# Mutations in a minibinder against a Pseudoalteromonas chalcone isomerase domain-containing protein

Target, a chalcone isomerase domain-containing protein from Pseudoalteromonas: MYKRQGNYSAGTHPIKFKLTYLRDFEAKEIVKATNEQWEHLGKKGLADKYDSKLLSIWPDIKKGDSLTLITNEQGMSTFYHNDEKIGEINEPQFSSDFLAIWLDKKTSEPKLRKQLLGN

Starting binder, 90 residues: MKLTSKEKIKRIEKEVIALYDEYRKSGEPIEDFLEKVKKILEDNGFNIIAEDPNPLAFPAEDDDGNTYYIVVAEYFNIQAFFVLEPNKKQ

Predicted complex (target, then binder):
Amino acid sequence: MYKRQGNYSAGTHPIKFKLTYLRDFEAKEIVKATNEQWEHLGKKGLADKYDSKLLSIWPDIKKGDSLTLITNEQGMSTFYHNDEKIGEINEPQFSSDFLAIWLDKKTSEPKLRKQLLGN
Amino acid sequence: MKLTSKEKIKRIEKEVIALYDEYRKSGEPIEDFLEKVKKILEDNGFNIIAEDPNPLAFPAEDDDGNTYYIVVAEYFNIQAFFVLEPNKKQ
């Protein structure tokens, strides 16, 4: 009988993390949403630290496009749009803070989960 | 010739995009949508191997024993399907 956890744990490197978007987004919308999620998680100051870099790297997104984060063994981040490299963020903490938006299961019960499950 | 897991994931992505378009128009409960996503994964050869505390997440295994952490995210203005893939293939 299989009882396996997912292959991810915080701080594990190298990793590949692919997001395939379900609708169109402008790059500024994605950055804004990222900052709102970091604020929701209580991670202060990240907008000041990363906004200019993210806006320089991330393109406007069409439905079905992907942004992929690949980290090296030292935790440095490389982004791809579809299969094209579009930039790097050489801050090891970035990948952990970014992935927490989608993978954080250590927060108290998420408000979004209650809304999605009809609570 | 057998599809690779990468090719299967691209197929799943297309199916989930189409399913999500129907879901957002239908008013169906998110749970019904997520069950359909689970079926798409299973029909494409991914075995859901564990329940995750995040109900949007599907820890999954392909036929070769590679593990994936697949999430359908919906936050405010961001709707995405994402896959955490094994990075090492040595």

The binder's fourth strand paired through backbone hydrogen bonds with target residues K16 to L22. Its side chains reached a hydrophobic surface that included target F17, L19, Y21, F25 and W102, while the binder's first helix lay against target K18, T20, L22 and K63. All structures and binding outcomes came from computation, not experiment. Each design was built on and compared with the working design, the most favorable one up to that point. Mutations are named by binder position.

## Design 1: F81I

Binder F81, in the fourth strand, formed a backbone hydrogen bond with target T20. With isoleucine there, predicted binding was stronger, and this became the working design.

I81 kept the bond and added contact with target L22. Binder N54 also reached target K111, and binder Y69 reached target L116. A β-branched residue favors strand geometry and probably fitted beside L22 better than the ring had.

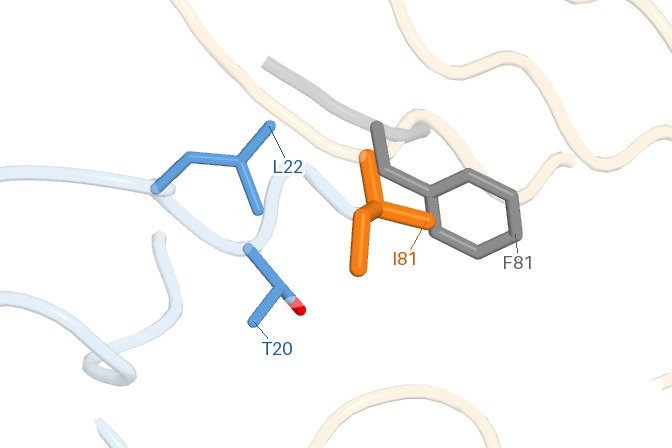
F81I with target T20 and L22; in the close-ups the old side chain is gray, the new one orange and target residues blue. The close-ups each come from a single predicted structure, whose polar contacts are dashed; the description keeps to bonds found in a majority of the models.

## Design 2: V72S/I78V

Binder V72, in the third strand, only grazed target L22, while I78, in the fourth, lay against target Y21, F25, I30 and A33. The pair was predicted to be neutral and was not adopted.

S72 had no lasting target contact, and the shorter V78 retained only Y21 and F25. Binder L56 gained contacts with target K111, L112 and Q115, which may have offset the losses.

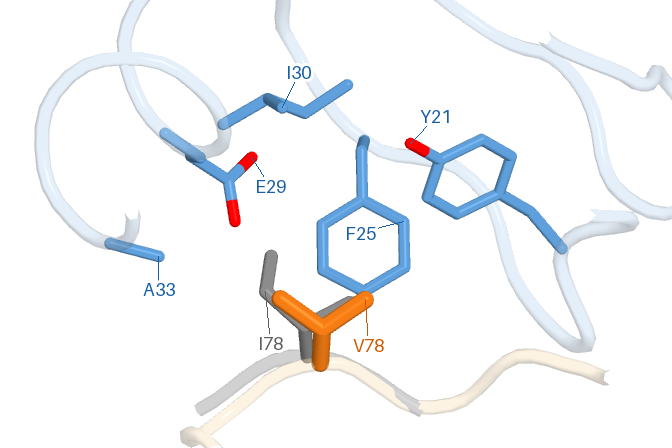
I78V with target Y21, F25, I30 and A33.

## Design 3: Y75I/E85D

Binder Y75, in the third strand, rested against target E109. E85, in the fourth, held target K16 through backbone pairing, side-chain contact and a salt bridge. The modelled interface improved, and both mutations were carried forward.

I75 and D85 preserved these interactions. Binder A57 gained a backbone hydrogen bond to target Q115, while binder N54 and N77 lost their links to target K111 and R23. These exchanges did not clearly explain the gain, and neither mutation was tested alone.

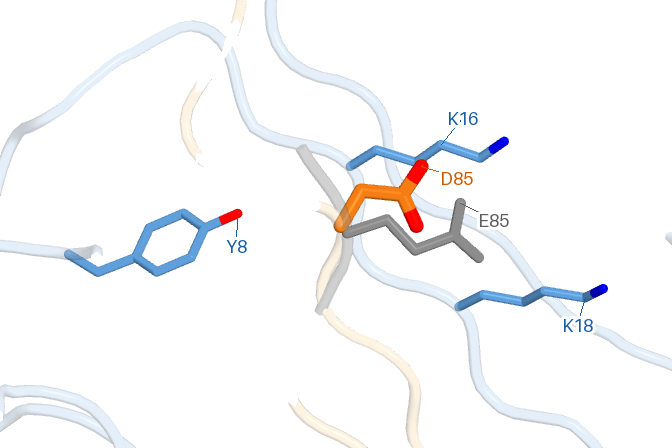
E85D with target Y8, K16 and K18.

## Design 4: I78M/Q79E

Binder I78 contacted target Y21, F25 and A33. Its neighbor Q79 paired with the backbone of target L22, touched its side chain and hydrogen-bonded to target R23. Predicted affinity was lower, so the working design stood.

M78 exchanged A33 for target I30. E79 formed a salt bridge with R23, and binder K10 formed another with target D83. The new charge pairs were evidently not enough, perhaps because solvent-exposed salt bridges add little or because flexible methionine fitted less well than a branched residue.

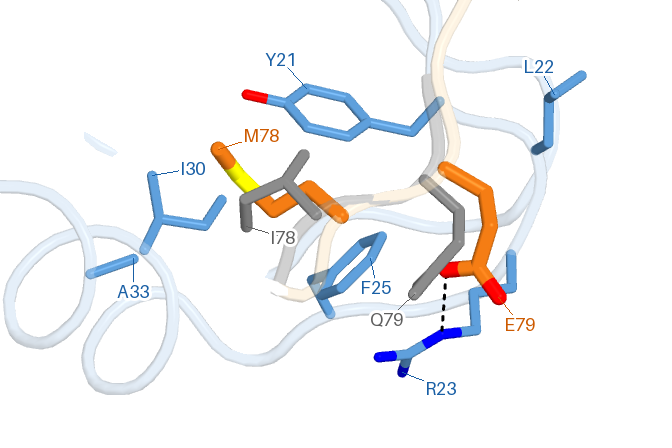
Q79E and I78M with target Y21, L22, R23, F25 and I30.

## Design 5: V83W

Binder V83, in the fourth strand, was paired backbone to backbone with target K18. By the model, the tryptophan variant was far less likely to bind, and it was discarded.

No reliable bound arrangement emerged. The large indole probably could not be accommodated without disturbing the strand pairing or the binder's own fold.

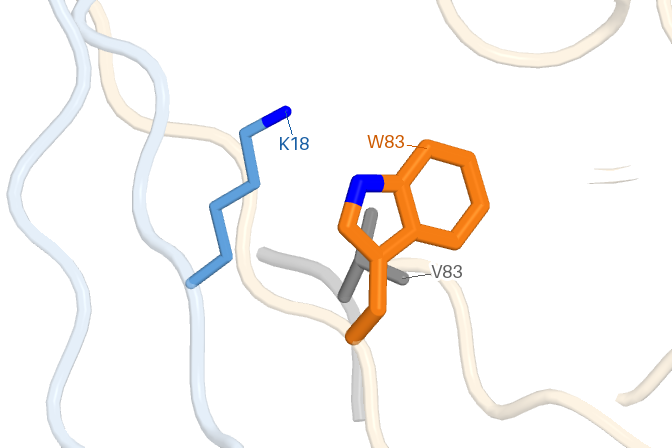
V83W, overlaid on the working design's pose, with target K18.

## Design 6: Y20I

Binder Y20, in the first helix, lay against target L22. Isoleucine was predicted to be strongly deleterious and was not kept.

The complex could not be modelled with confidence, leaving no contacts to compare. Isoleucine is shorter than tyrosine, lacks its ring and hydroxyl, and may have failed to fill the space beside L22.

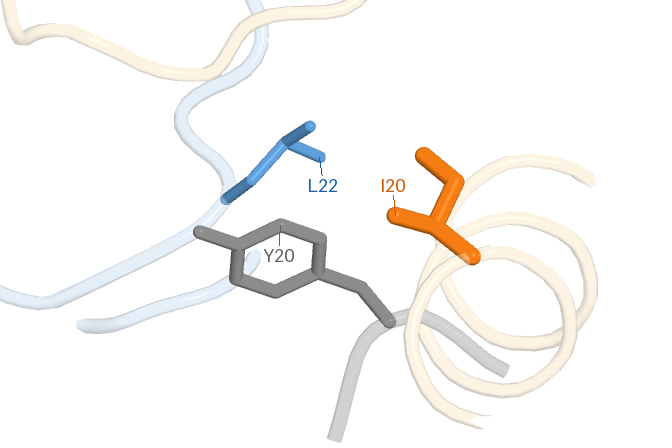
Y20I with target L22.

## Design 7: Y20F/A50G

This design removed the hydroxyl of binder Y20, next to target L22, and the methyl of A50, a first-strand residue with no persistent target contact. Predicted binding was much weaker, and both mutations were dropped.

F20 still touched L22 and G50 remained off the interface, but binder L84 lost target Y8 and binder D85 lost side-chain contact with target K16. The hydroxyl may have mattered, or glycine may have loosened the binder's sheet; the design could not distinguish these causes.

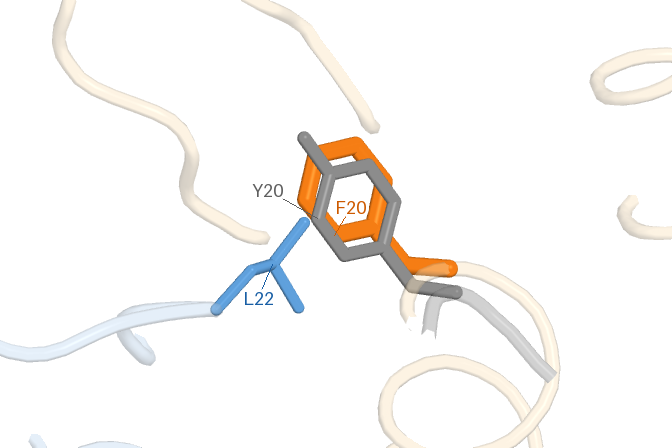
Y20F with target L22.

## Design 8: N87P

Binder N87, in the loop after the fourth strand, hydrogen-bonded to the backbone of target N7. Proline gave higher predicted affinity and entered the working design.

P87 made no consistent target contact in this model, while a salt bridge appeared between binder K10 and target D83. Proline may have stiffened the exit from the strand enough to outweigh the lost hydrogen bond.

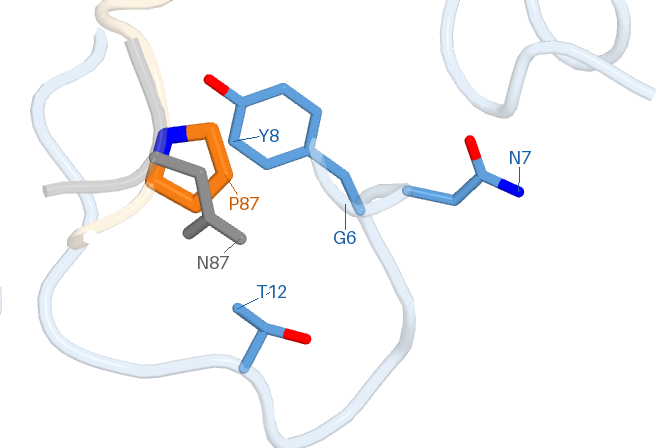
N87P with target G6, N7, Y8 and T12.

## Design 9: E13H

Binder E13, in the first helix, formed a salt bridge with target K18 and both touched and hydrogen-bonded to target T20. Histidine made binding far less likely, by the model, and was rejected.

The variant had no credible docked position. A mostly uncharged imidazole would not replace the carboxylate's pairing with K18, which suggested that this polar anchor helped to position the binder.

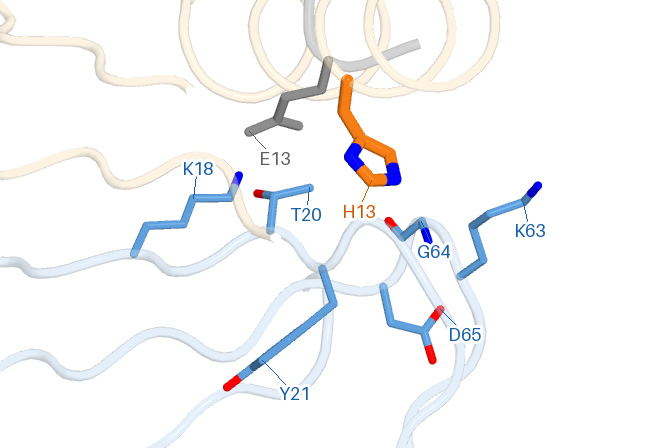
E13H with target K18, T20 and K63.

## Design 10: Y20M/L56S/F82I

Binder Y20 contacted target L22. Loop residue L56 touched target L112 and made a backbone hydrogen bond to target Q115, and F82, in the fourth strand, sat against target F17, L19 and W102. The modelled interface deteriorated sharply, leaving the working design unchanged.

M20 and I82 kept their partners, whereas S56 only brushed L112 and Q115. Loss of the leucine's hydrophobic contact was one plausible cause. However, every design replacing Y20 had fared much worse, hinting that contact with L22 was not tyrosine's only role.

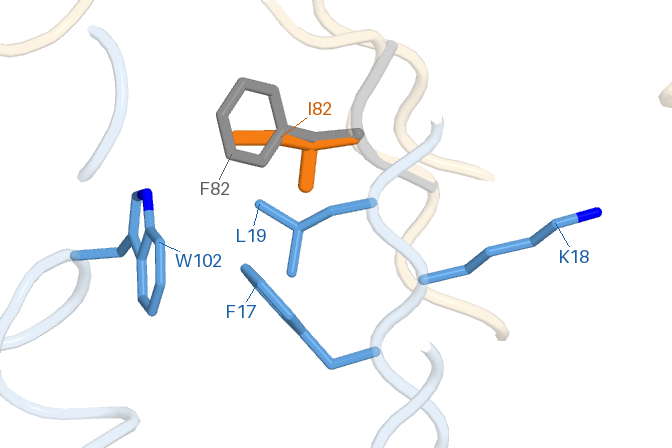
F82I with target F17, L19 and W102.

## Design 11: P59R/Y69L/P86L

Binder P59, in the second strand, and loop residue P86 had no regular target partners. Y69, in the third strand, touched target L116. Together the mutations were predicted to be beneficial, and all were retained.

R59 hydrogen-bonded to the backbone of target Q115, L69 contacted both Q115 and L116, and L86 stayed clear of the target. Binder P55 took over backbone bonding to Q115 from L56 and A57. Binder I75 reached target L112, and binder D52 lost a salt bridge with target K111. A better fit around the target's C-terminal helix probably contributed, although no single mutation could be credited.

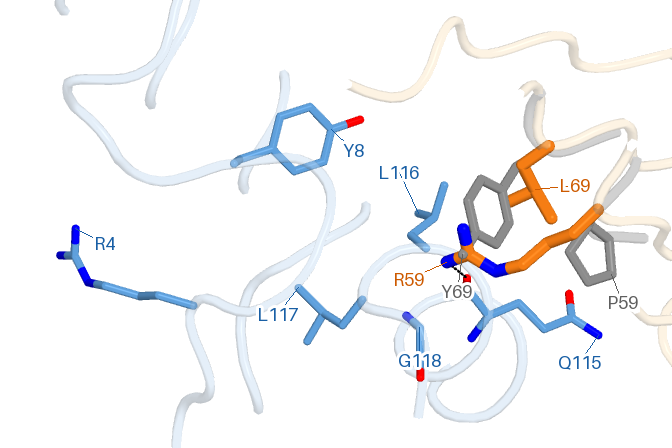
Y69L and P59R with target Q115, L116, L117 and G118.

## Design 12: P55I/A80Q/F82M

Binder P55 lay against target K111 and Q115, with a backbone hydrogen bond to the latter. In the fourth strand, A80 contacted target L19 and Y21, and F82 contacted target F17, L19 and W102. Predicted binding was weaker, and the set was not carried forward.

I55 and M82 each added target L112, but I55 lacked the bond to Q115 and binder I75 lost L112. Q80 merely skimmed target L19 to L22. A long polar side chain may have suited this hydrophobic spot poorly, and the loop may have missed proline's rigidity.

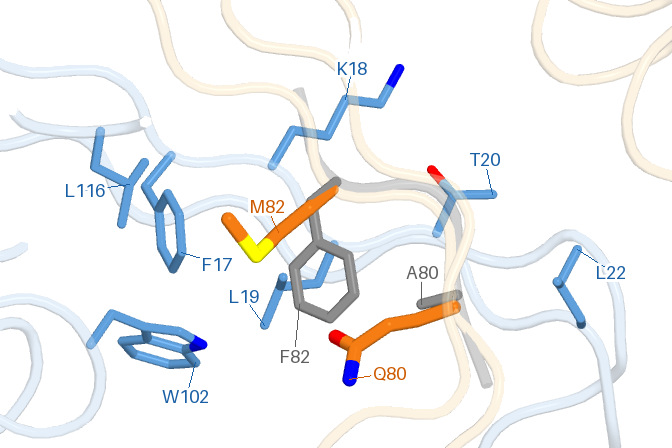
F82M and A80Q with target F17, L19, T20, L22 and W102.

## Design 13: D52E/P55N/D85E

Binder D52, in the first strand, hydrogen-bonded to target Q115. P55 engaged target K111 and Q115, and D85 paired with target K16. This combination was less likely to bind, by the model, and was set aside.

E52 switched to a salt bridge with K111, N55 had only marginal contact with target E109 and L112, and E85 kept K16. Binder K6 lost its salt bridge with target D83 and approached the like-charged K16. That repulsion and the lost hydrogen bonds to Q115 could both have contributed.

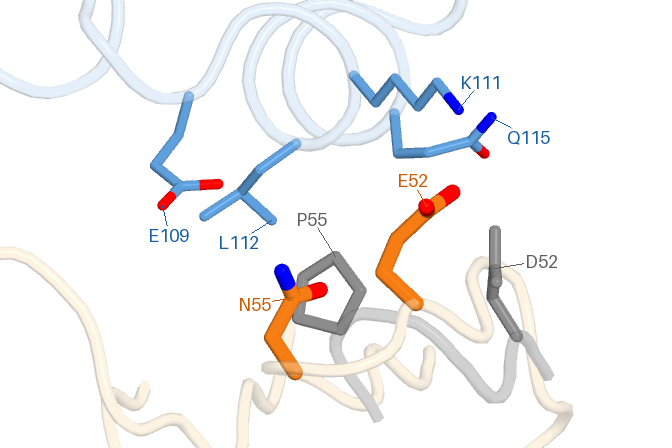
P55N and D52E with target E109, K111, L112 and Q115.

## Design 14: Q79G/I81P

Binder Q79 and I81 paired with the backbones of target L22 and T20, respectively. Both touched the L22 side chain, and Q79 also engaged target R23. Predicted affinity was much lower, and neither mutation was kept.

G79 lost its pairing, and P81 retained a backbone bond to T20 but lost L22. Binder I78 and A80 also lost target F25 and L19, respectively. Flexible glycine, together with a proline lacking an amide hydrogen, probably disrupted the strand.

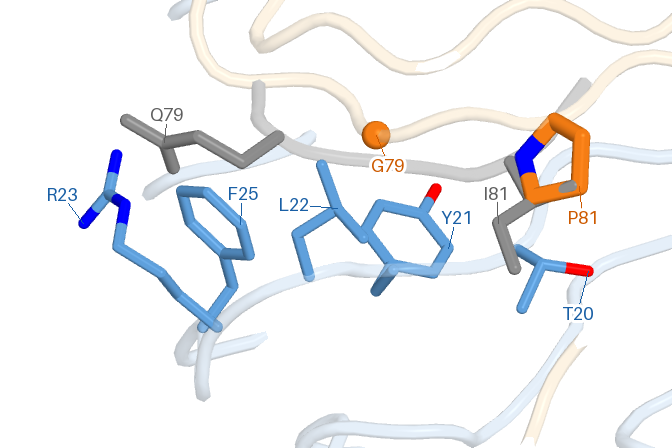
Q79G and I81P with target T20, L22 and R23.

## Design 15: Q79P

Binder Q79, which paired with target L22 and hydrogen-bonded to target R23, was now changed alone. Predicted binding was essentially unchanged, and glutamine stayed.

P79 kept a backbone bond to L22 and touched L22, R23 and target F25, although binder I78 and A80 lost some contacts. The side-chain hydrogen bond to R23 thus seemed dispensable, and proline appeared tolerable this near the start of the strand.

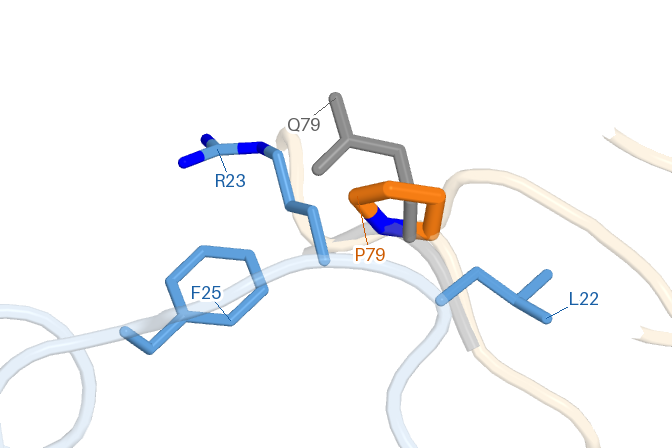
Q79P with target L22, R23 and F25.

## Design 16: F76G/F82M

Binder loop residue F76 contacted target Q37, I101, W102 and E109, while F82 lay against target F17, L19 and W102. The modelled interface neither improved nor deteriorated appreciably, so the working design was retained.

G76 kept only a faint contact with Q37. M82 held its partners and added target L112, binder I75 moved from L112 to Q37, and binder R59 hydrogen-bonded to target N7. Either the F76 ring contributed less than its contacts implied, or these changes compensated.

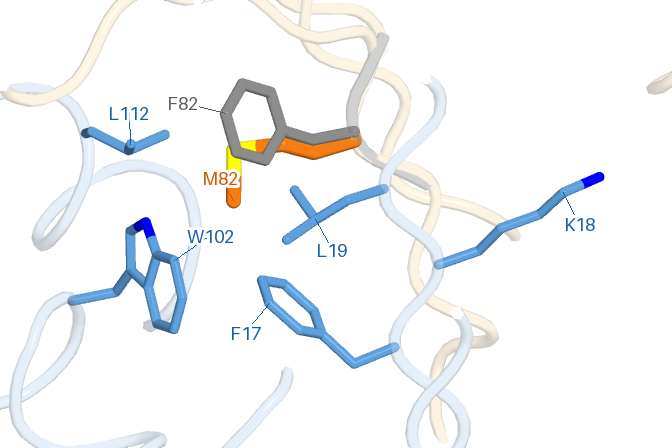
F82M with target F17, L19, W102 and L112.

## The final design

Design 11 was the best overall, with a confidently modelled interface and far stronger predicted binding than the start. It carried P59R/Y69L/Y75I/F81I/E85D/P86L/N87P.

Final sequence: MKLTSKEKIKRIEKEVIALYDEYRKSGEPIEDFLEKVKKILEDNGFNIIAEDPNPLAFRAEDDDGNTYLIVVAEIFNIQAIFVLDLPKKQ

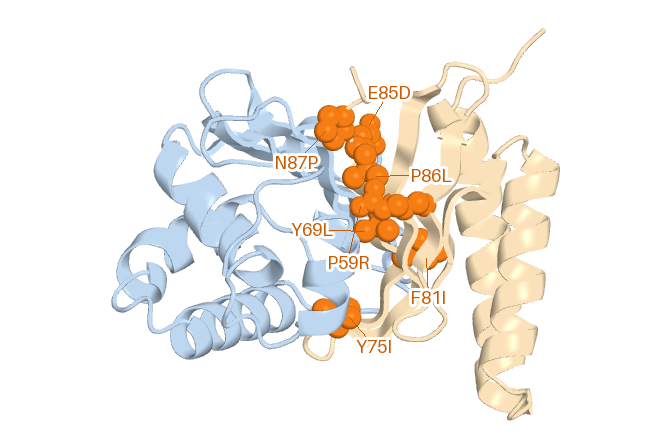
The final complex, with the target pale blue, the binder pale orange and side chains that differ from the start as orange spheres.

## What the predictions favored

The predictions favored an intact binder strand, with positions 79, 81, 83 and 85 paired to target L22, T20, K18 and K16. Isoleucine was preferred to phenylalanine at 81, and valine to tryptophan at 83. Hydrophobic residues at 78, 80, 82 and 84 covered the surface around target F17, L19, Y21 and W102, with some apparent latitude at 78 and 82. Proline was favored just beyond the strand, at 87.

In the binder's first helix, the models favored glutamate at 13, facing target K18 and T20, and tyrosine at 20, against target L22. Around target L112, Q115 and L116, the best design combined hydrophobic L69 and I75 with hydrogen bonds from D52, P55 and R59, although their individual contributions were not isolated.

The clearest changes to avoid were V83W, Y20I, E13H and the pair Q79G/I81P. Designs replacing P55 also had weaker predicted binding, though always alongside other mutations. New salt bridges to target R23 or K111 did not by themselves ensure higher predicted affinity.